The starting design was an antibody Fv modelled against immunity protein 35 of a polymorphic toxin system from Saccharothrix violaceirubra. All structures and binding outcomes here were computed, not measured.

Target: MTFDRKEYEEFVAAMIEDERPRMFAVLREYGECEDAEVVAWGFAWTGHATALLPGGNVLRSGSADRAARVLERGHHGPTRLVWMDHSA

Starting design: VH: EVKLEESGGGLVQPGGSLKLSCAASGFPDGDFRMSWVRQTPDKRLELVAATIEVLNQIYYPDSVKGRFTISRDRAKNTLYLQMSSLKSEDTAMYYCTREELSGPGGKEYWGQGTLVTVSA VL: DIVMTQSQKFMSTSVGDRVTVTCKASQNVRNYVAWYQQKPGQSPKGLIYSASNRASGVPDRFIGSGSGTDFTLTISNVQSGDLAEYFCQQDSGELFTFGAGTKLELK

Predicted starting complex, target first:
């Protein structure tokens, strides 16, 4: 398939937008409004997600919510899923 | 076909030791939780050890902490439970379980169990 | 430890009936509850995860519900193959714990 430059740039832009995941963070919270830490950063697509852990391990899951739930295991505080959105 | 096979159960005296094995085969690549769950003669189910390697986590309830050790041989894809200072209360069917963490949820596998009897 | 209480040890039913098994947590576990079925001589089998989601291959007549501390497993149109023991389980902390079980028996 042969494109001119404008057609090619439009094709690429549409492909990237169609494939673009949502970026998220997973927080662990301590107490009631006392402290928190980021325990993972990740990307979510339809039907799967990945989360990068501080030690370099990569957690693979079916969704960002599932990843946050997995990261709650073995800790004394709930996690909270935070999406990286632009301003409203 | 996915399969969990426990072995190593038997009759042991109080104060004795026993090592259980759970061979895993046929599972897809991904992250998982492995655990040992026992069912006592009164049918109660209780967790005795769990590990999530991707999170570097190992858990034990107080009833077995210091006496039981969970470990895994990655090359053999085999989970172990080393039990020591055994008590009559440890008599149970010991199940190996595997929960897949890399999917949407709800995929959990149990072996057939291996019986441990602690009796004088 | 979080205690999961199944107040009924036995429940009698007939094929075609609707039965509801209850489970109460000693503290808020959000929706981190699973239900297991165990038939004589078999290992437990997962039916419901996250309070209301059916595991793969589980018939639609198994309906989980609840959040917080009060949970139910409803079995509609009971089949003879549903006569088993049912356990609830919470998985909201470091250690997961089980209820004592409810045995579903034929009238």
């Amino acid at each position: 398939m042969t494109f001119d430059r404008k057609e090619y740039e439009e094709f690429v832009a549409a492909m990237i937008e169609d494939e673009r995941p949502r970026m998220f963070a997973v927080l662990r919270e301590y107490g009631e409004c006392e402290d928190a830490e980021v325990v993972a950063w990740g990307f979510a697509w339809t039907g799967h997600a990945t989360a990068l852990l501080p030690g370099g391990n990569v957690l693979r899951s079916g969704s960002a919510d599932r990843a946050a739930r997995v990261l709650e295991r073995g800790h004394h505080g709930p996690t909270r899923l935070v999406w990286m959105d632009h301003s409203a | 076909e996915v399969k969990l096979e426990e072995s190593g159960g038997g009759l042991v005296q109080p104060g004795g030791s026993l090592k259980l094995s759970c061979a895993a085969s046929g599972f897809p690549d991904g992250d998982f939780r492995m655990s040992w769950v026992r069912q006592t003669p009164d049918k109660r189910l209780e967790l005795v050890a769990a590990t999530i390697e991707v999170l570097n986590q190992i858990y034990y309830p107080d009833s077995v902490k210091g006496r039981f050790t969970i470990s895994r041989d990655r090359a053999k894809n085999t989970l172990y439970l080393q039990m020591s200072s055994l008590k009559s209360e440890d008599t149970a069917m010991y199940y190996c379980t595997r929960e897949e963490l890399s999917g949407p949820g709800g995929k959990e596998y149990w072996g057939q169990g291996t019986l441990v009897t602690v009796s004088a | 430890d979080i205690v999961m209480t199944q107040s009924q040890k036995f429940m009698s039913t007939s094929v075609g009936d609707r039965v509801t098994v209850t489970c109460k947590a000693s503290q808020n576990v959000r929706n981190y509850v699973a239900w297991y079925q165990q038939k004589p001589g078999q290992s437990p089998k997962g039916l419901i995860y996250s309070a209301s989601n059916r595991a793969s291959g589980v018939p639609d007549r198994f309906i989980g519900s609840g959040s917080g501390t009060d949970f139910t497993l409803t079995i509609s149109n009971v089949q003879s193959g549903d006569l088993a023991e049912y356990f609830c389980q919470q998985d909201s902390g470091e250690l997961f714990t089980f209820g004592a079980g409810t045995k579903l028996e034929l009238k």

Residues are numbered sequentially along each chain, not by an antibody convention. The Fv sat across a target strand (N57 to S61), an arginine-rich helix and the loop following it. Heavy-chain V54 and L55 packed against target L59 and V70, respectively. Salt bridges joined heavy-chain E99 to target R66 and R73, light-chain D91 to target R73, and light-chain R30 to target E72. Each trial modified the best design so far, the incumbent.

## Trial 1

Heavy-chain G103S was paired with light-chain Y32S. G103, in CDR-H3, had hydrogen-bonded backbone to backbone with target G62, while Y32, in CDR-L1, had packed against target R69 and E72 and hydrogen-bonded to E72. Following these replacements, predicted binding was weaker. No reliable pose emerged; losing either glycine's flexibility or the aromatic surface could have been responsible.

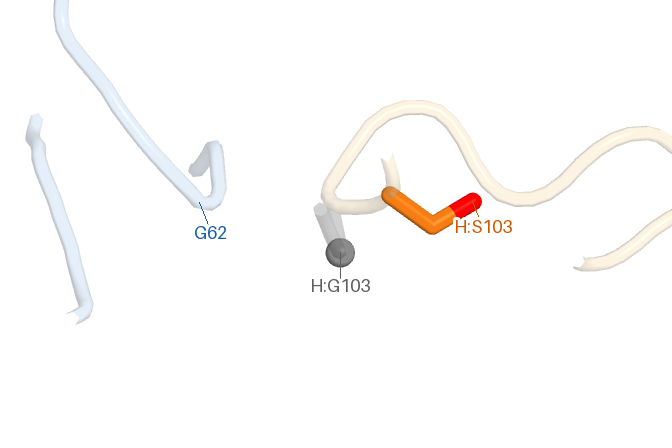
Heavy-chain G103S near target G62, with old side chains gray, new ones orange and target residues blue. These views use one predicted model apiece and draw its polar contacts as dashes; some don't hold up in repeat predictions, and the text doesn't count them.

## Trial 2

Heavy-chain D29L/G103N accompanied light-chain G93R/E94Y. D29 had lacked stable contacts, and G103 had bonded to target G62. In CDR-L3, G93 had grazed target R73 and G74, and E94 had rested on G74. Against the incumbent, the variant was predicted to be a much poorer binder. Its placement was uncertain, but the new arginine may have been repelled by target R73.

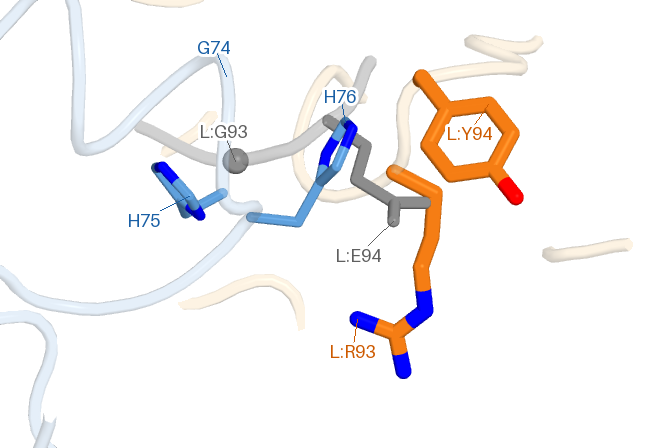
Light-chain G93R/E94Y beside target G74, H75 and H76.

## Trial 3

The replacements were heavy-chain D31E/G103P/P104A. D31, in CDR-H1, had touched target L59 and hydrogen-bonded to the R60 backbone; G103 had bonded to target G62, and P104 had brushed G62 and R66. The predicted result was much poorer binding, with no dependable pose. Proline lacks a backbone NH and may have distorted CDR-H3 at position 103.

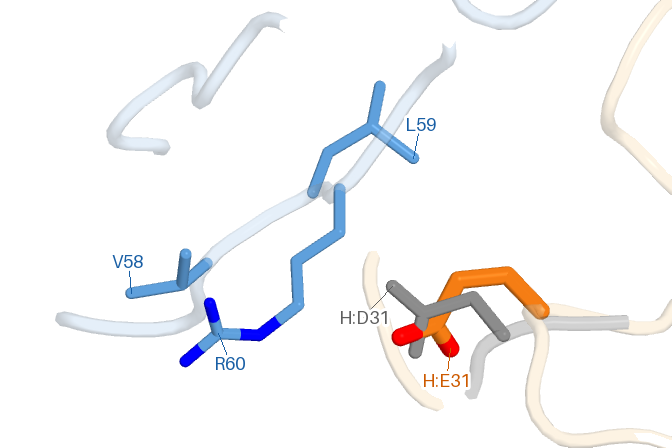
Heavy-chain D31E beside target V58, L59 and R60.

## Trial 4

Light-chain Y32H/E94M altered the tyrosine against target R69 and E72 and the glutamate against target G74. Predicted affinity held about steady, and the incumbent was retained. H32 packed against and hydrogen-bonded to target R69, and M94 reached target H76, but heavy-chain D31 lost its strand contacts. Gains and losses apparently balanced.

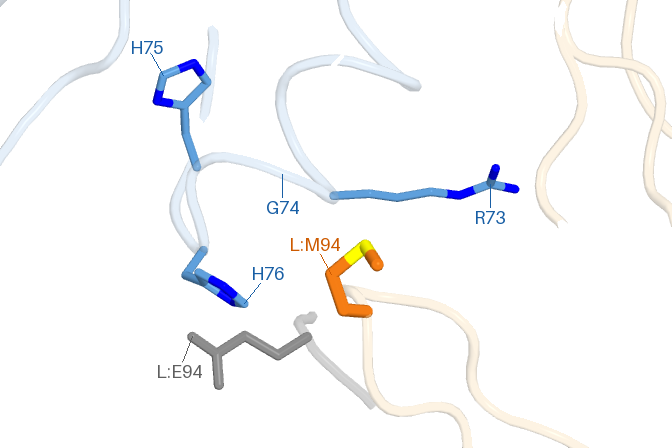
Light-chain E94M beside target R73 to H76.

## Trial 5

Heavy-chain L55R/Y59F was combined with light-chain E94L. In CDR-H2, L55 had contacted target V70, and Y59 had hydrogen-bonded to the backbone of target R73 and G74; both Y59 and E94 had packed against G74. The variant was predicted to bind far more weakly and could not be placed confidently. Putting a charge against a hydrophobic patch and removing the tyrosine hydroxyl were both plausible causes.

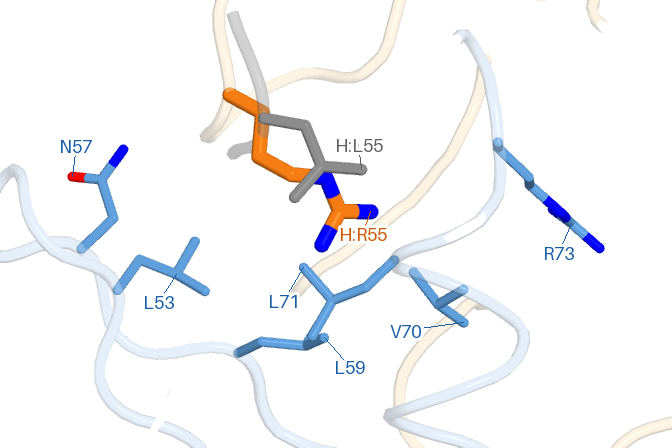
Heavy-chain L55R laid onto the earlier pose, near target L53, L59, V70, L71 and R73.

## Trial 6

Heavy-chain L55H/E99D/P104H changed the leucine on target V70, the glutamate bridging target R66 and R73, and the proline skimming target G62 and R66. Relative to the incumbent, this gave a much poorer predicted binder, without a trustworthy pose. Aspartate kept the charge but may have been too short to reach the arginines.

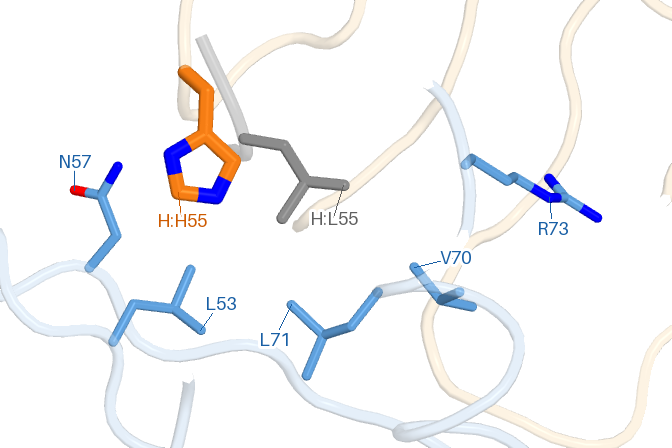
Heavy-chain L55H laid onto the earlier pose, near target L53, V70, L71 and R73.

## Trial 7

Heavy-chain L55Q/Q57W was joined by light-chain E94K. L55 had touched target V70, Q57 had hydrogen-bonded to target H75 and the R73 backbone, and E94 had touched target G74. The computed outcome was poorer binding, and the pose was unresolved. A polar residue beside target V70, a bulky indole or added positive charge could each have contributed.

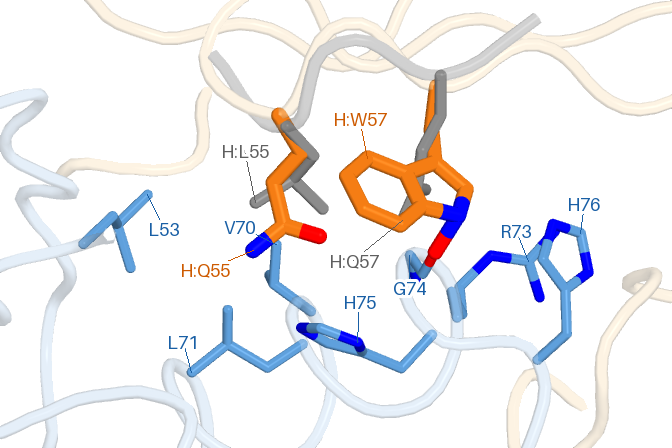
Heavy-chain L55Q/Q57W near target V70, L71 and R73 to H76.

## Trial 8

Heavy-chain L101W and light-chain R30Y replaced a CDR-H3 leucine on target V70 and a CDR-L1 arginine paired with target E72. Predicted affinity fell, and no convincing pose was found. Tyrosine could not preserve the salt bridge, and tryptophan may have been too large.

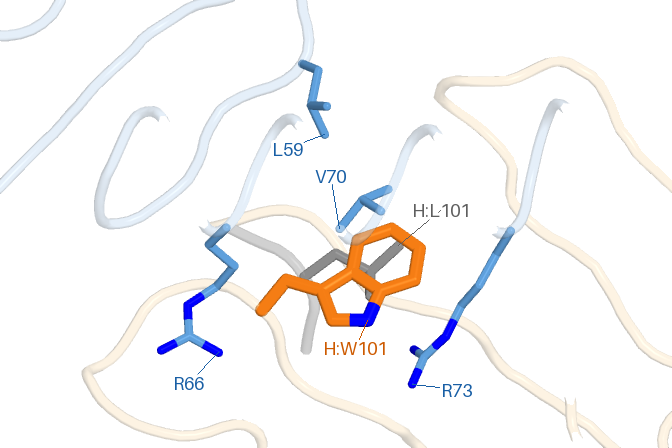
Heavy-chain L101W among target L59, R66, V70 and R73.

## Trial 9

Heavy-chain L55F came with light-chain G93K/E94S. L55 had lain against target V70, and the light-chain pair beside target R73 and G74. Following these replacements, modelled binding was weaker and the placement unreliable. Phenylalanine preserved hydrophobicity, so its shape, or the more positive CDR-L3, may have been at fault.

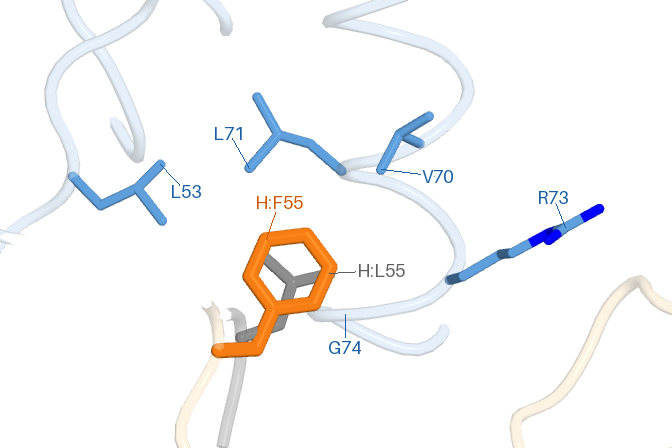
Heavy-chain L55F near target L53, V70, L71 and R73.

## Trial 10

Heavy-chain D31V/L101Y was tested with light-chain D91L. D31 had contacted target L59 and R60, L101 had touched target V70, and D91, in CDR-L3, had paired with target R73. Against the incumbent, the variant was predicted to be a far poorer binder. No credible pose was available, although removing two acids facing a basic surface was a likely cost.

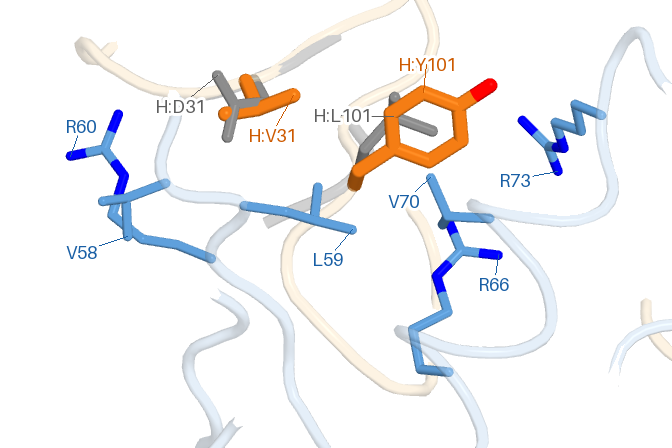
Heavy-chain D31V/L101Y laid onto the earlier pose, near target L59, R60, R66 and V70.

## Trial 11

Heavy-chain G105P/G106I/K107I altered a CDR-H3 stretch in which G105 had grazed target R66 and the others had made no stable contact. The predicted result was improved binding, and the variant became the incumbent. P105 packed against target R66 and R69, while neither isoleucine engaged the target. Heavy-chain D31 gained a salt bridge to target R60, although heavy-chain S102 and light-chain N31 lost hydrogen bonds. A stiffer, less positive loop may have suited the helix.

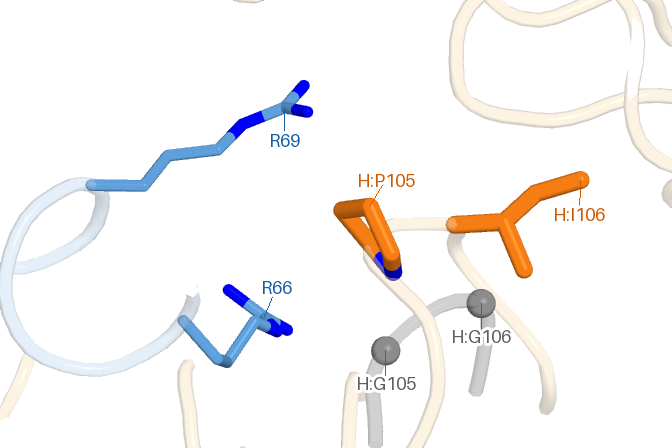
Heavy-chain G105P/G106I near target R66 and R69.

## Trial 12

Heavy-chain N56S and light-chain D91Q changed a CDR-H2 residue brushing target N57 and the aspartate paired with target R73. Predicted affinity fell. S56 remained peripheral, whereas Q91 made no stable contact, pointing to the lost salt bridge as the likelier cause.

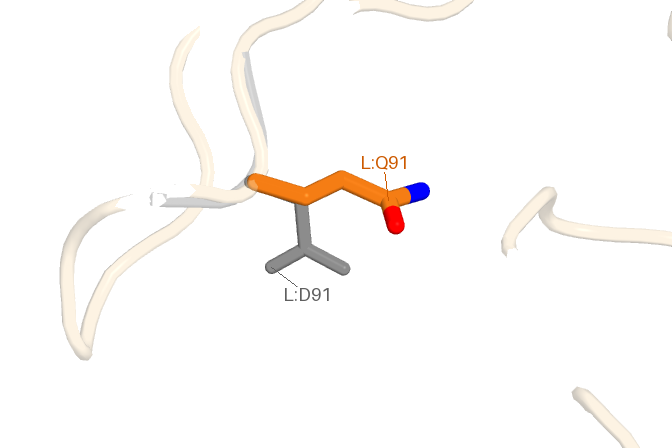
Light-chain D91Q, with the old binder laid onto the new pose and no target residue close enough to draw.

## Trial 13

Heavy-chain P105L accompanied light-chain Y32W/D91S. P105 had packed against target R66 and R69, Y32 against target R69 and E72, and D91 had paired with target R73. The variant was predicted to bind more weakly. The pose shifted: L105 and W32 both moved onto target R73, S91 lost contact, and the heavy-chain salt bridges to target R60 and R66 disappeared. The larger side chains may have displaced the Fv.

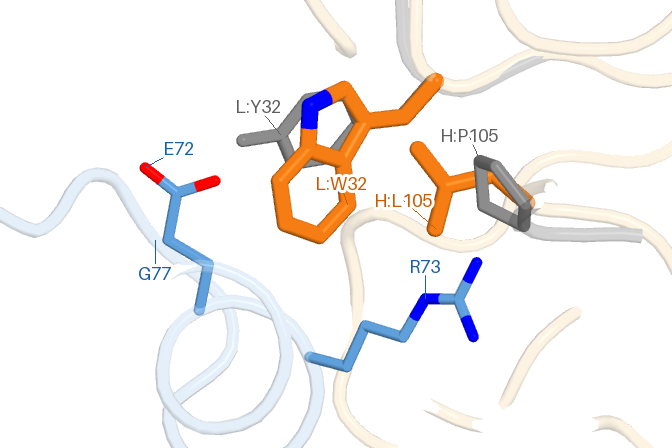
Heavy-chain P105L and light-chain Y32W near target E72, R73 and G77, with the old binder laid onto the new pose.

## Trial 14

The replacements were heavy-chain R33I/L101Y. R33, in CDR-H1, had sat near the like-charged target R73; L101 had touched target V70 and, in this incumbent, bonded to the target G62 backbone. The variant was predicted to be a much better binder and became the incumbent. Y101 kept those contacts and added packing against target L59, S61 and R66, while I33 only skimmed R73. Fuller packing and reduced repulsion were both plausible explanations. The result also suggested that the accompanying replacements, or the earlier CDR-H3, had undermined L101Y in trial 10.

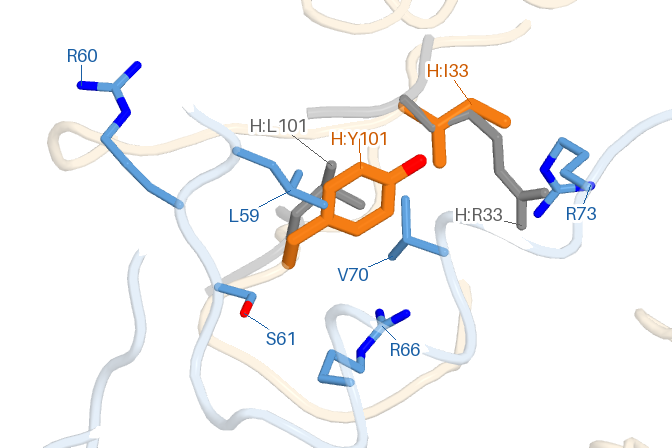
Heavy-chain R33I/L101Y near target L59, S61, R66, V70 and R73.

## Trial 15

Heavy-chain P105G/I107V changed the proline against target R66 and R69 and an isoleucine without stable contacts. The computed outcome was much poorer binding. G105 only grazed those arginines, and heavy-chain G103 and P104 lost backbone hydrogen bonds to target R66. Since V107 also stayed off the target, the proline had probably supplied both packing and loop shape.

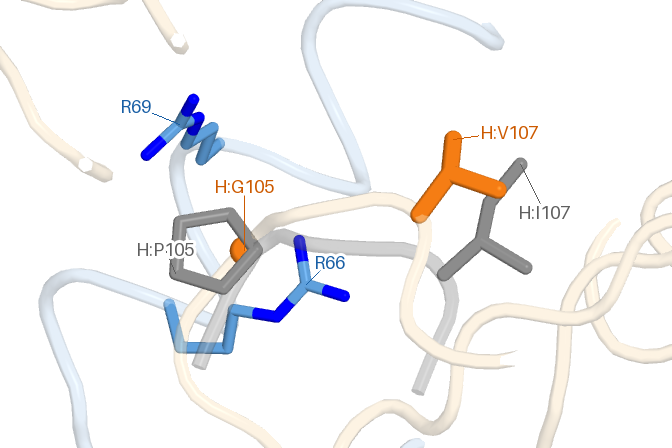
Heavy-chain P105G/I107V near target R66 and R69.

## Trial 16

Heavy-chain I33R/Y101F was combined with light-chain S92G/E94Q. I33 and E94 had brushed target R73, Y101 had spanned target L59, S61, R66 and V70, and S92 had lacked stable contacts. Predicted affinity rose, making this the incumbent. F101 retained the packing except against target R66, Q94 hydrogen-bonded to target H76, and heavy-chain L55 gained contact with target L53. Neither R33 nor G92 held a contact. No replacement was isolated, but tolerance of the restored arginine suggested that the aromatic ring had driven the gain in trial 14.

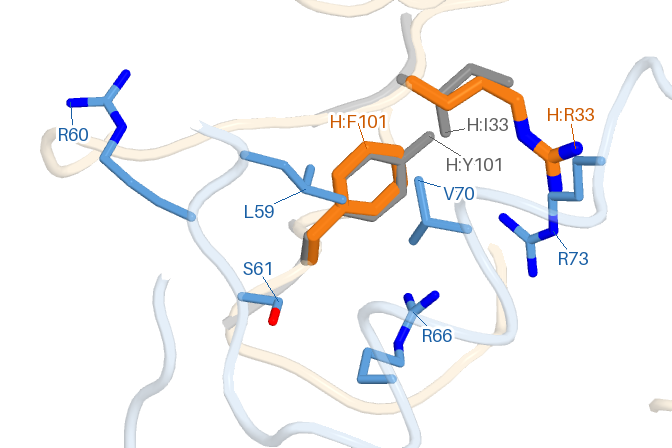
Heavy-chain I33R/Y101F near target L59, S61, R66, V70 and R73.

## Trial 17

Heavy-chain S102H/G103W enlarged a serine skimming target S61 and G62 and a glycine whose backbone had bonded to target R66. Following these replacements, predicted binding was weaker. Both residues kept their contacts without adding any, while heavy-chain L55 exchanged target L53 for V70 and light-chain Y32 lost packing against target E72. The contacts did not clearly explain the decline.

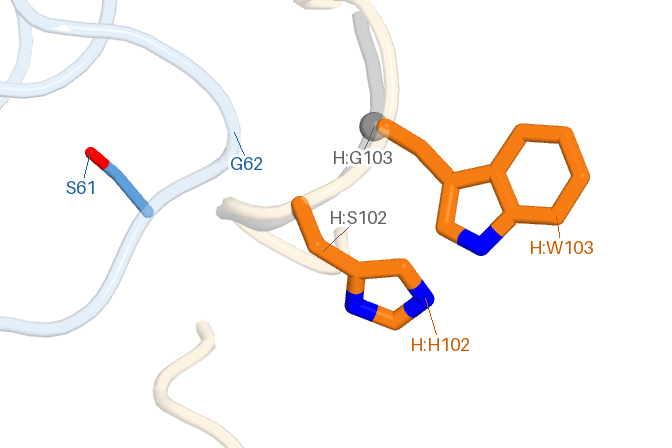
Heavy-chain S102H/G103W near target S61 and G62.

## Final design and target preferences

The best design came from trial 16 and carried heavy-chain L101F/G105P/G106I/K107I and light-chain S92G/E94Q. Its modelled interface was confident, and its predicted binding far exceeded that of the start.

Final design: VH: EVKLEESGGGLVQPGGSLKLSCAASGFPDGDFRMSWVRQTPDKRLELVAATIEVLNQIYYPDSVKGRFTISRDRAKNTLYLQMSSLKSEDTAMYYCTREEFSGPPIIEYWGQGTLVTVSA VL: DIVMTQSQKFMSTSVGDRVTVTCKASQNVRNYVAWYQQKPGQSPKGLIYSASNRASGVPDRFIGSGSGTDFTLTISNVQSGDLAEYFCQQDGGQLFTFGAGTKLELK

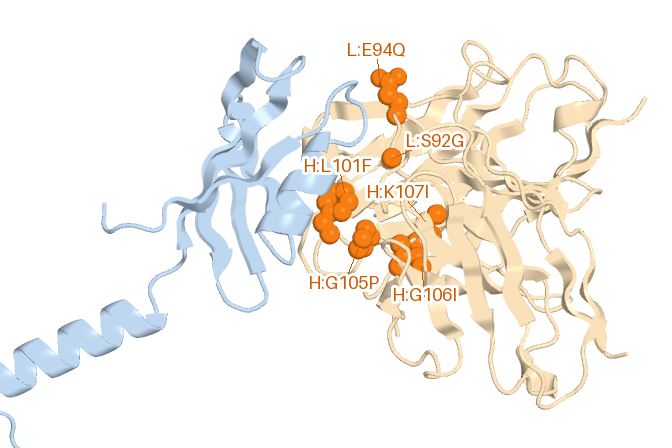
The final complex, with the target pale blue, the binder pale orange and side chains differing from the start as orange spheres.

The predictions favored phenylalanine or tyrosine at heavy-chain 101, covering target L59, S61 and V70, and proline at heavy-chain 105, against target R66 and R69, with the CDR-H3 backbone hydrogen-bonding to R66. Aliphatic heavy-chain V54 and L55 covered target L59, L53 and L71. Charges were complementary: heavy-chain D31 and E99 met target R60 and R66, and light-chain R30 met target E72, supported by Y32. Light-chain Q94 offered a polar partner for target H76.

Every variant replacing heavy-chain D31, L55 or G103, or light-chain D91, had poorer predicted binding, although D91 was not among the final contacts. Because replacements always came in groups, these attributions remained inferences. On that basis, the predictions favored keeping those residues and heavy-chain P105, and avoiding added positive charge in CDR-L3 near target R73.